Scientist: The target is a rhodanese-related sulfurtransferase from Flavobacteriaceae, and the binder is a nanobody. Each chain is numbered sequentially from its first residue shown.
Target sequence: MRSLLSVLIINLFFSCTNAQEDKSISTIALKKIVSKNNIQLLDVRTPKEIDEGYIIGARFANFYDKDFYKNASSQLDKSKPVYLYCRSGKRSEKSAKILQENGFVTFNVIGGYNQWKKENN
Starting nanobody: QVQLQESGGGLVQAGDSLRLSCTTSGSTSDIAAVGWFRQAPGEEREFGASISDSGSTKYADSVKGRFTISRDNAKNTVYLQMNSLKAEDTAVYYCAASDYDELDSVKEVDYWGQGTQVTVSS

The predicted pose of the binder on its target:
């Protein structure tokens, strides 16, 4: 009974830690942060998509690159949160999981660049 | 939470035509492209064709000129018209959806359908 309870506590603690790192932010809230602070903003779209427009201040790491993690992490400081966006949120959600597994605190931008464009035209 | 449902597969003779349908449902606003991949027994899933939200199409060289992809936005349905079918077209055909509008590889797929069998007998 003691060993089963100990294993359960460890598993619950690990699960809670992971759940707290799955955070998101709206484009409206992002706009306020970007205008007032120097934040770590990562655009995980392709170069072709970025050539058509991006959020000013973003750093770039293509999610589809074989070396995505190496390219992303070399530009980022683990002691500060990372805000991620892509076109709609799918690639940035996957990117966030990769960064979280490596000790980063991340926020996924809901609605991605599509939503940002609607609000910043 | 996107579901993809294929239909229209079956057994046909070489030289015949077949039309596949893929209906999308759920949270479809994030989808920028829908396409078809296929997998023959013992082989990897390979790209066939895709269509973007803007109507741009892509085709694998092996099907170009024989297959036509089209979209009916009112029905949330993408069609694959397959003409001049060959025995080598025998495969399970998978509908695929992506938030990336230049879909042509497996790594870009966010959602898969269950697959529909196409068998071309000689």
């Amino acid at each position: 009974m003691r060993s089963l309870l100990s294993v359960l506590i460890i598993n619950l603690f690990f699960s809670c830690t992971n759940a707290q790192e799955d955070k998101s932010i709206s484009t409206i809230a992002l706009k306020k942060i970007v205008s007032k602070n120097n934040i770590q903003l990562l655009d995980v779209r392709t170069p072709k998509e970025i050539d058509e427009g991006y959020i000013i201040g973003a750093r770039f790491a293509n999610f589809y690159d074989k070396d995505f993690y190496k390219n992303a992490s070399s530009q980022l400081d683990k002691s500060k949160p990372v805000y991620l966006y892509c076109r709609s949120g799918k690639r940035s959600e996957k990117s966030a999981k990769i960064l979280q597994e490596n000790g980063f605190v991340t926020f996924n931008v809901i609605g991605g660049y599509n939503q940002w464009k609607k609000e910043n035209n | 939470q996107v579901q993809l449902q294929e239909s229209g597969g079956g057994l046909v003779q070489a030289g015949d035509s077949l039309r596949l349908s893929c209906t999308t449902s759920g949270s479809t606003s994030d989808i920028a492209a829908v396409g078809w991949f296929r997998q023959a027994p013992g082989e990897e899933r390979e790209f066939g064709a895709s269509i973007s939200d803007s109507g741009s199409t892509k085709y694998a060289d092996s099907v170009k000129g024989r297959f036509t992809i089209s979209r009916d936005n009112a029905k949330n349905t993408v069609y694959l018209q397959m003409n001049s079918l060959k025995a080598e077209d025998t495969a399970v055909y998978y509908c695929a959806a992506s938030d990336y509008d230049e879909l042509d590889s497996v790594k870009e797929v966010d959602y898969w359908g269950q697959g529909t069998q196409v068998t071309v007998s000689s």
Everything we discuss, structures and binding changes alike, comes from a computer model judging predicted interfaces, not from measurement. Does the binder bind the target better with p.Asp30Gly?

Colleague: No, about the same, by the prediction, so the starting design remains the running best. Residue 30 is in the binder's CDR1 loop. Asp30 rests against the target's Ser88. Glycine has no side chain to do that, but its backbone forms a hydrogen bond to the target's Arg87. My inference is that the new bond roughly pays for the lost contact.

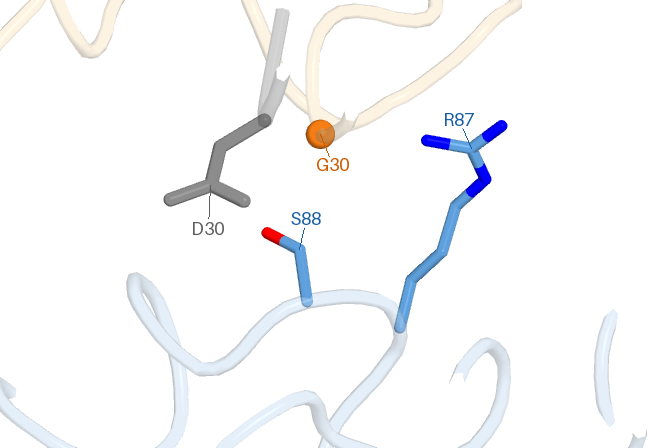
Close-up of p.Asp30Gly near target residues Arg87 and Ser88, with the old side chain in gray, the new one in orange and the target's residues in blue. Only one of the repeated predictions is pictured each time, with dashes for its possible hydrogen bonds; the text goes by what most predictions agree on, which may be fewer bonds.

Scientist: What's the binding verdict on p.Tyr100Gln?

Colleague: Unfavorable: weaker predicted binding, so the running best is unchanged. Tyr100 is in CDR3, where its ring lies against the target's Thr46, Tyr64 and Arg91. With glutamine, the model can't settle on a reliable placement of the binder, so there are no new contacts worth reading. A likely reason is that glutamine is polar and has no aromatic ring to cover that surface.

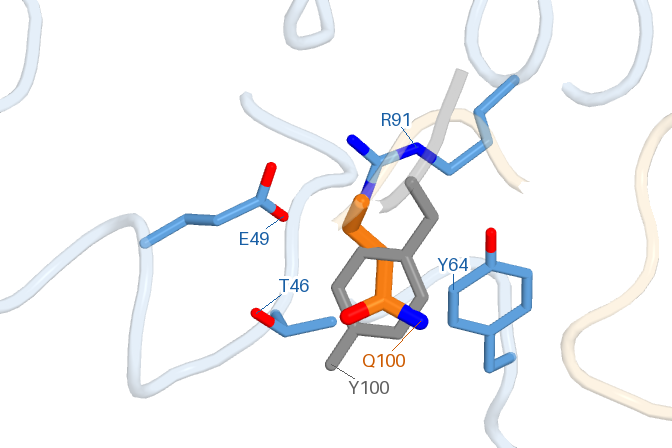
Close-up of p.Tyr100Gln, with target residues Thr46, Glu49, Tyr64 and Arg91 drawn.

Scientist: Back to CDR1, then. Does p.Asp30Trp improve binding, or is it a liability?

Colleague: It improves binding, according to the model, and this variant becomes the running best. Asp30 touches only Ser88 on the target. Trp30 makes a backbone hydrogen bond to Arg87, and its side chain lies against Lys90. The glycine variant has that same backbone bond and no predicted gain, so I'd infer that the large aromatic side chain over Lys90 is what matters.

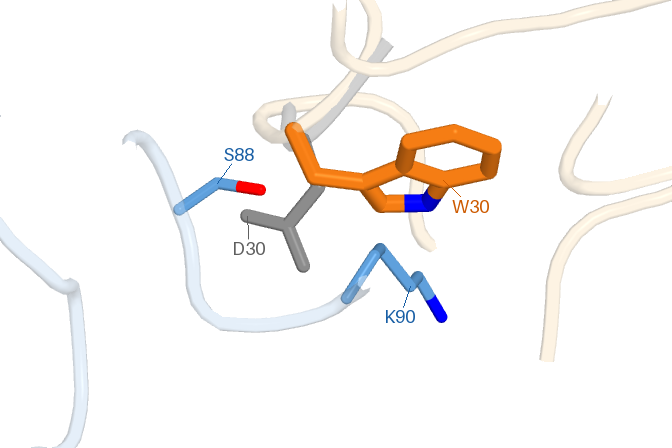
Close-up of p.Asp30Trp, with target residues Ser88 and Lys90 drawn.

Scientist: With Trp30 now in place, I'm deciding whether to order the p.Tyr100Arg variant of this binder. Does it bind the target better or worse than the running best?

Colleague: Worse; predicted binding drops sharply, and the Trp30 design stays as the running best. In that design, Tyr100 sits against the target's Thr46, Glu49 and Tyr64. Once arginine replaces it, the model no longer gives a dependable docked arrangement. Glutamine at this position is also predicted to be worse, and what both replacements lack is the aromatic ring, so its loss is the simplest inference.

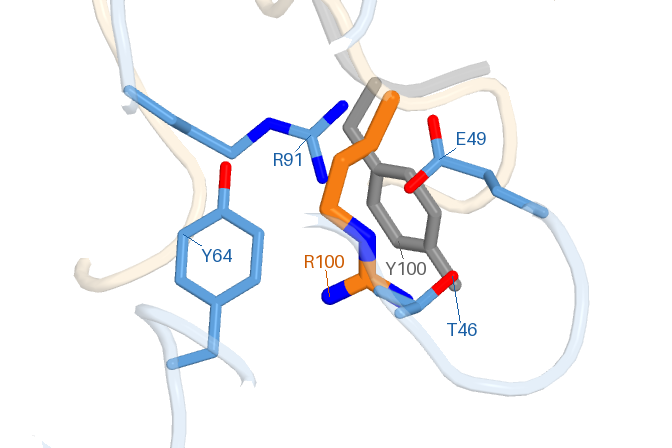
Close-up of p.Tyr100Arg, with target residues Thr46, Glu49, Tyr64 and Arg91 drawn.

Scientist: Should I expect p.Trp30Ser to leave binding to the target intact, or change it?

Colleague: Change it, for the worse, the model predicts, so Trp30 stays. Trp30 has its backbone bond to Arg87 and its ring on Lys90. Ser30 loses both and makes only slight contact with Ser88. The binder's Tyr111 moves into contact with Lys90, but that evidently doesn't make up the difference. Serine is probably just too small to cover what tryptophan covers.

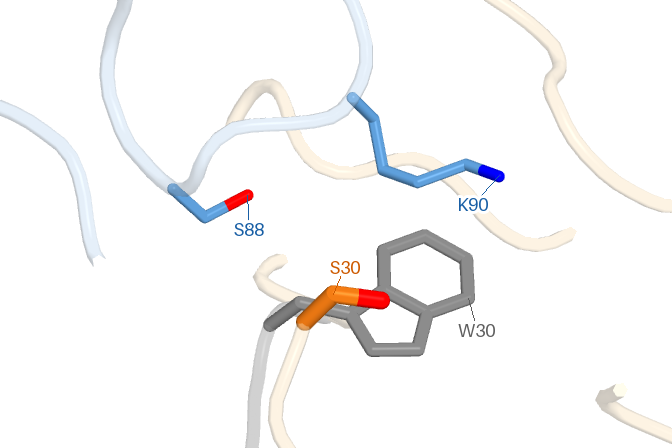
Close-up of p.Trp30Ser, with target residues Ser88 and Lys90 drawn.

Scientist: Does the binder bind the target better with p.Glu108Lys?

Colleague: Yes, better, by the prediction, and the running best now carries both Trp30 and Lys108. Position 108 is in CDR3, and both the old glutamate and the new lysine lie against the target's Tyr64, so the direct contact doesn't explain the gain. Elsewhere, the binder's Tyr100 gains a hydrogen bond to Thr46, while Ala32 loses its contact with Arg87. The new bond may contribute, but that is a tentative reading.

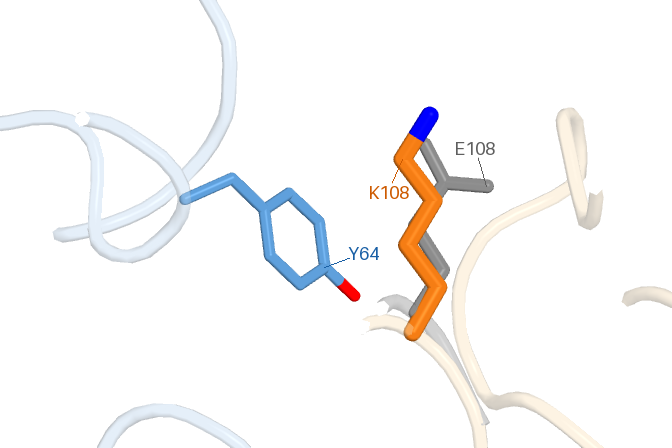
Close-up of p.Glu108Lys, with target residue Tyr64 drawn.

Scientist: And its neighbor: what's the binding verdict on p.Lys107Phe?

Colleague: Indifferent: no real change predicted, and the running best stands. Lys107, also in CDR3, uses its side chain to hydrogen-bond to the backbone of the target's Tyr64 and also rests on that residue. Phe107 gives up the hydrogen bond and only grazes Tyr64. Since losing that much costs nothing noticeable in the prediction, I'd infer that the lysine's contacts contribute little here.

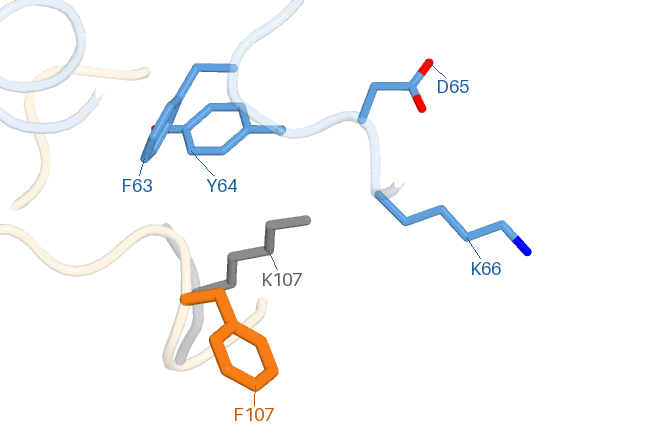
Close-up of p.Lys107Phe, with target residues Phe63, Tyr64, Asp65 and Lys66 drawn.

Scientist: Does p.Asp99Trp improve binding, or is it a liability?

Colleague: It's a liability, and a large one in the model's estimate, so Asp99 is kept. This CDR3 aspartate does several jobs: a salt bridge with the target's Arg91, a hydrogen bond to Ser88, a backbone hydrogen bond to Arg87 and contact with Lys90. With tryptophan, the prediction offers no trustworthy docked position. The likely reason is charge: tryptophan is neutral and can't replace the salt bridge to Arg91.

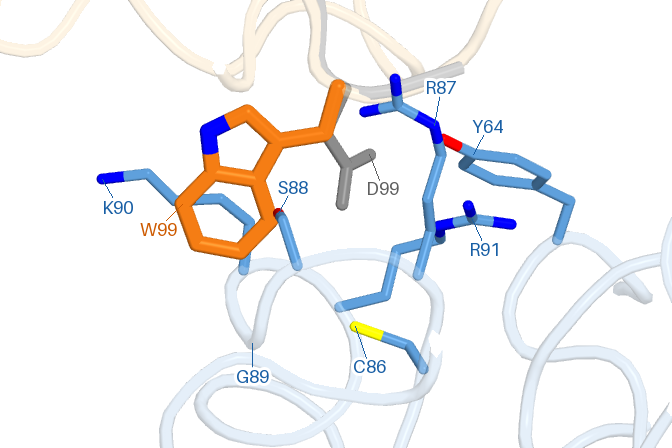
Close-up of p.Asp99Trp, with the variant laid onto the earlier design's pose and target residues Tyr64, Cys86, Arg87, Ser88, Gly89, Lys90 and Arg91 drawn.

Scientist: I'm deciding whether to order the p.Val109Asp variant. Does it bind the target better or worse than the running best?

Colleague: Worse, and by a wide margin in the prediction, so Val109 remains. In the running best, this CDR3 valine makes only marginal contact with the target's Lys94. An aspartate near a lysine might sound attractive, yet the model finds no convincing way to dock the variant. The contacts don't explain so large a drop, and I'd leave the cause open.

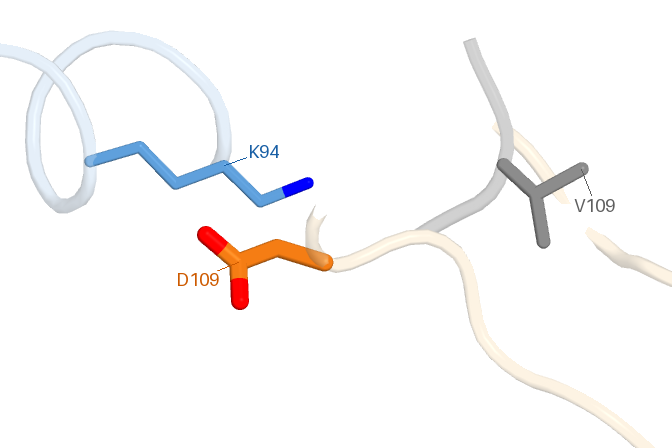
Close-up of p.Val109Asp, with the variant laid onto the earlier design's pose and target residue Lys94 drawn.

Scientist: Should I expect p.Ile31Tyr to leave binding to the target intact, or change it?

Colleague: Change it, much for the worse, as predicted, and the running best keeps Ile31. This CDR1 residue sits beside Trp30 and has only a faint contact with the target's Arg87. The tyrosine variant gets no docked arrangement the model is sure of. So little contact is lost that it can't account for the result. Tyrosine's greater bulk may disturb the loop, but that is a guess.

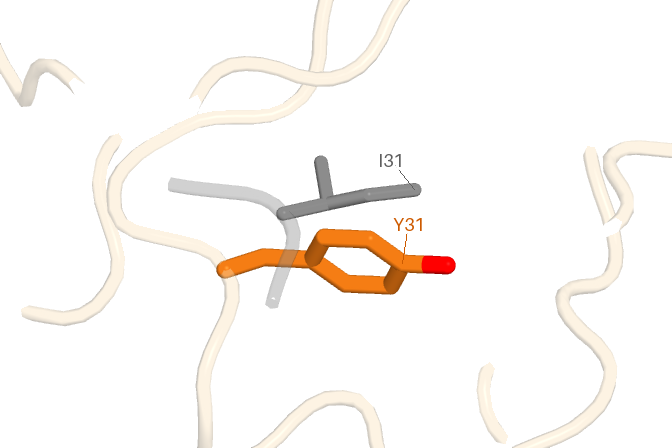
Close-up of p.Ile31Tyr, where no target residue is close enough to be drawn.

Scientist: Now two mutations together. Does the binder bind the target better with p.Asp101Glu and p.Lys107Met?

Colleague: Yes, better, the model predicts, so both join Trp30 and Lys108 in the running best. In CDR3, Asp101 forms a salt bridge with the target's Lys48. Glu101 keeps it, though it also comes near Glu52, which has the same negative charge. At 107, methionine loses lysine's hydrogen bond to the backbone of Tyr64 but still rests on that residue. The contacts don't show where the gain comes from, and no variant separates the two mutations, so neither can take the credit.

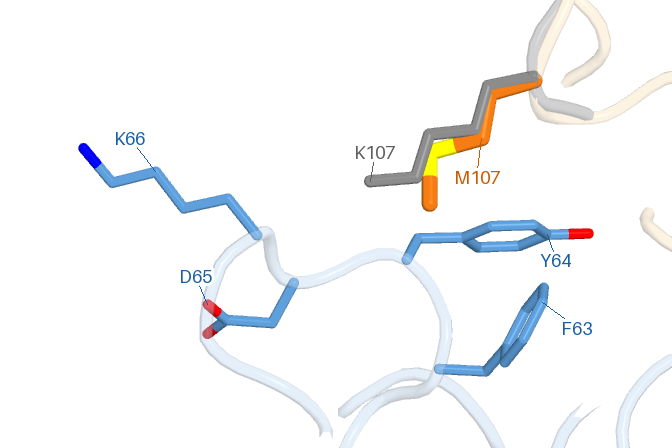
Close-up of p.Lys107Met, with target residues Phe63, Tyr64, Asp65 and Lys66 drawn.

Scientist: The background has changed since we looked at position 30. What's the binding verdict on p.Trp30Ser now?

Colleague: Unfavorable: weaker predicted binding again, so Trp30 stays. This time Ser30 keeps the backbone hydrogen bond to the target's Arg87, and the binder's Tyr111 again takes up contact with Lys90. What's missing is the tryptophan side chain on Lys90. That supports the earlier inference that the large aromatic group, more than the backbone bond, earns its place.

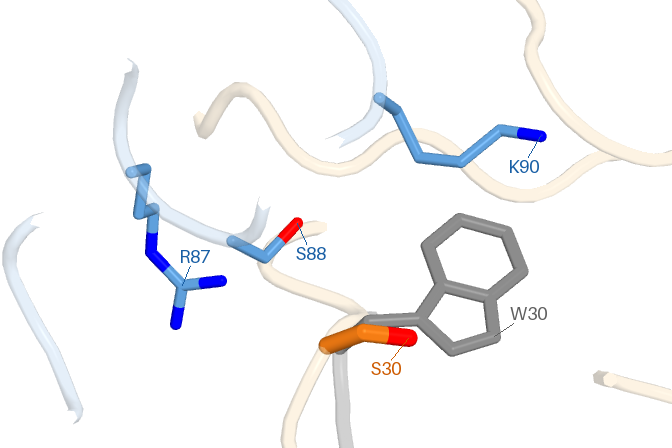
Close-up of p.Trp30Ser in the later background, with target residues Arg87, Ser88 and Lys90 drawn.

Scientist: Histidine keeps an aromatic ring. Does p.Tyr100His improve binding, or is it a liability?

Colleague: It's a liability, with a large predicted loss, so Tyr100 is retained. Tyr100 hydrogen-bonds to the target's Thr46 and lies against Thr46, Glu49, Tyr64 and Arg91. His100 still touches Thr46, Tyr64 and Arg91, but loses the hydrogen bond and the contact with Glu49. The binder's Glu101 also loses its salt bridge with Lys48. It seems a ring alone isn't enough, and tyrosine's larger size and hydroxyl probably matter too.

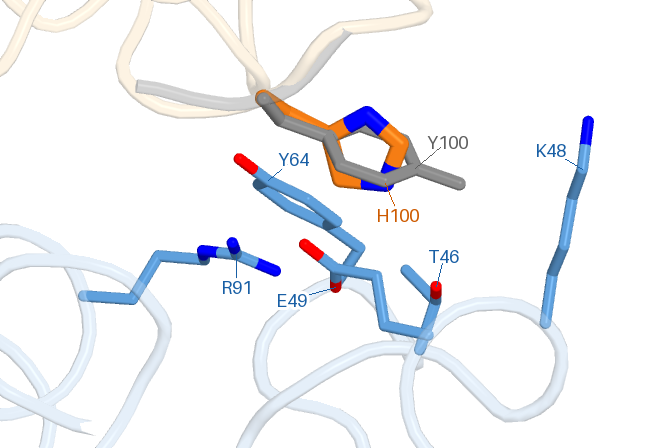
Close-up of p.Tyr100His, with target residues Thr46, Lys48, Glu49, Tyr64 and Arg91 drawn.

Scientist: I'm deciding whether to order the p.Lys108Arg variant. Does it bind the target better or worse than the running best?

Colleague: Neither; it's about the same in the prediction, and Lys108 stays. Lysine and arginine both rest on the target's Tyr64. Both are also long and positively charged, which is probably why the model hardly distinguishes them.

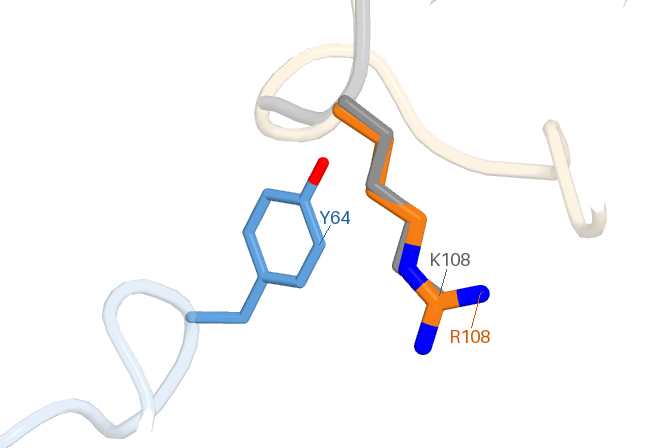
Close-up of p.Lys108Arg, with target residue Tyr64 drawn.

Scientist: Should I expect p.Glu102Trp together with p.Lys108Ile to leave binding to the target intact, or change it?

Colleague: Change it, far for the worse, by the model's reckoning, so neither is carried forward. Glu102, in CDR3, forms a salt bridge with the target's Lys48; Trp102 only lies against that lysine. Ile108 still touches Tyr64. Elsewhere, the binder's Asp99 loses its backbone bond to Arg87, and Glu101 loses its salt bridge with Lys48. Losing negative charge opposite Lys48 is a plausible cause, but the two mutations came together, so the blame can't be divided.

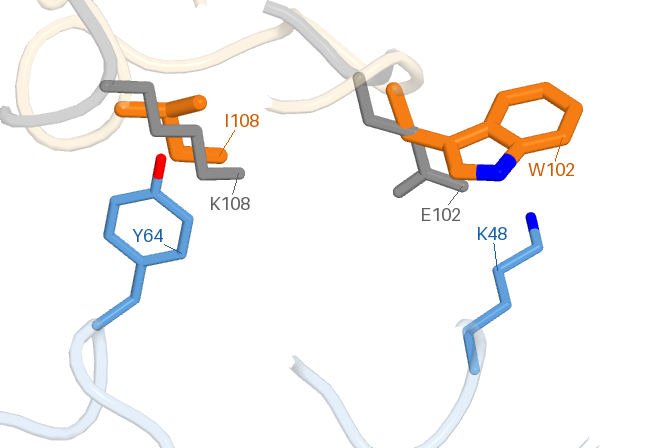
Close-up of p.Glu102Trp and p.Lys108Ile, with target residues Lys48 and Tyr64 drawn.

Scientist: Where does that leave the overall best?

Colleague: It's the design with p.Asp30Trp, p.Asp101Glu, p.Lys107Met and p.Glu108Lys. Its predicted binding is far better than the starting design's, though the model is only moderately confident in the interface.
Final design: QVQLQESGGGLVQAGDSLRLSCTTSGSTSWIAAVGWFRQAPGEEREFGASISDSGSTKYADSVKGRFTISRDNAKNTVYLQMNSLKAEDTAVYYCAASDYEELDSVMKVDYWGQGTQVTVSS

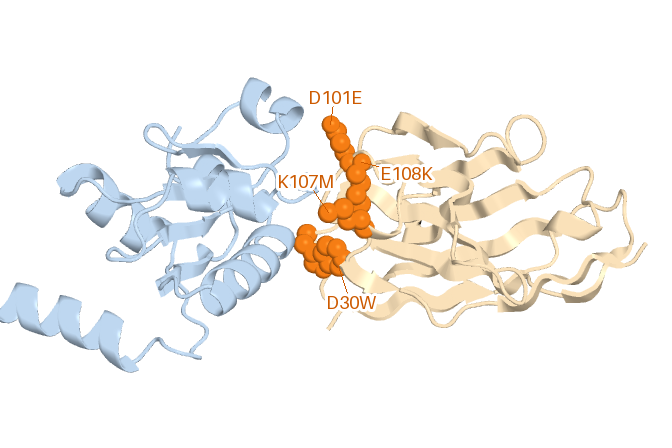
The whole final complex, with the target in pale blue, the binder in pale orange and the side chains that differ from the start shown as orange spheres.

Scientist: So what does this target want from a binder?

Colleague: The predictions favor acids and well-placed aromatics against a patch rich in lysine and arginine. Position 100 wants tyrosine: glutamine, arginine and histidine are all predicted to be worse. Position 30 wants a large aromatic over Lys90, since tryptophan beats both aspartate and serine. Position 99 appears to want its aspartate, facing Arg91 and Ser88, though tryptophan is the only replacement tried.

Acids at 101 and 102 suit Lys48, but with less certainty, because changes there were only tried alongside others. Asp110 pairs with Lys94 and is untested. At 108, a long positive side chain is favored over glutamate, with lysine and arginine about equal. Position 107 looks tolerant: phenylalanine matches lysine, and methionine's share in its joint gain is unknown.

As for what to avoid, don't trade away Tyr100 or Asp99, and leave Ile31 and Val109 alone. Tyrosine at 31 and aspartate at 109 are both predicted to be very costly, even though the original residues hardly meet the target. A position with few contacts isn't necessarily free to change.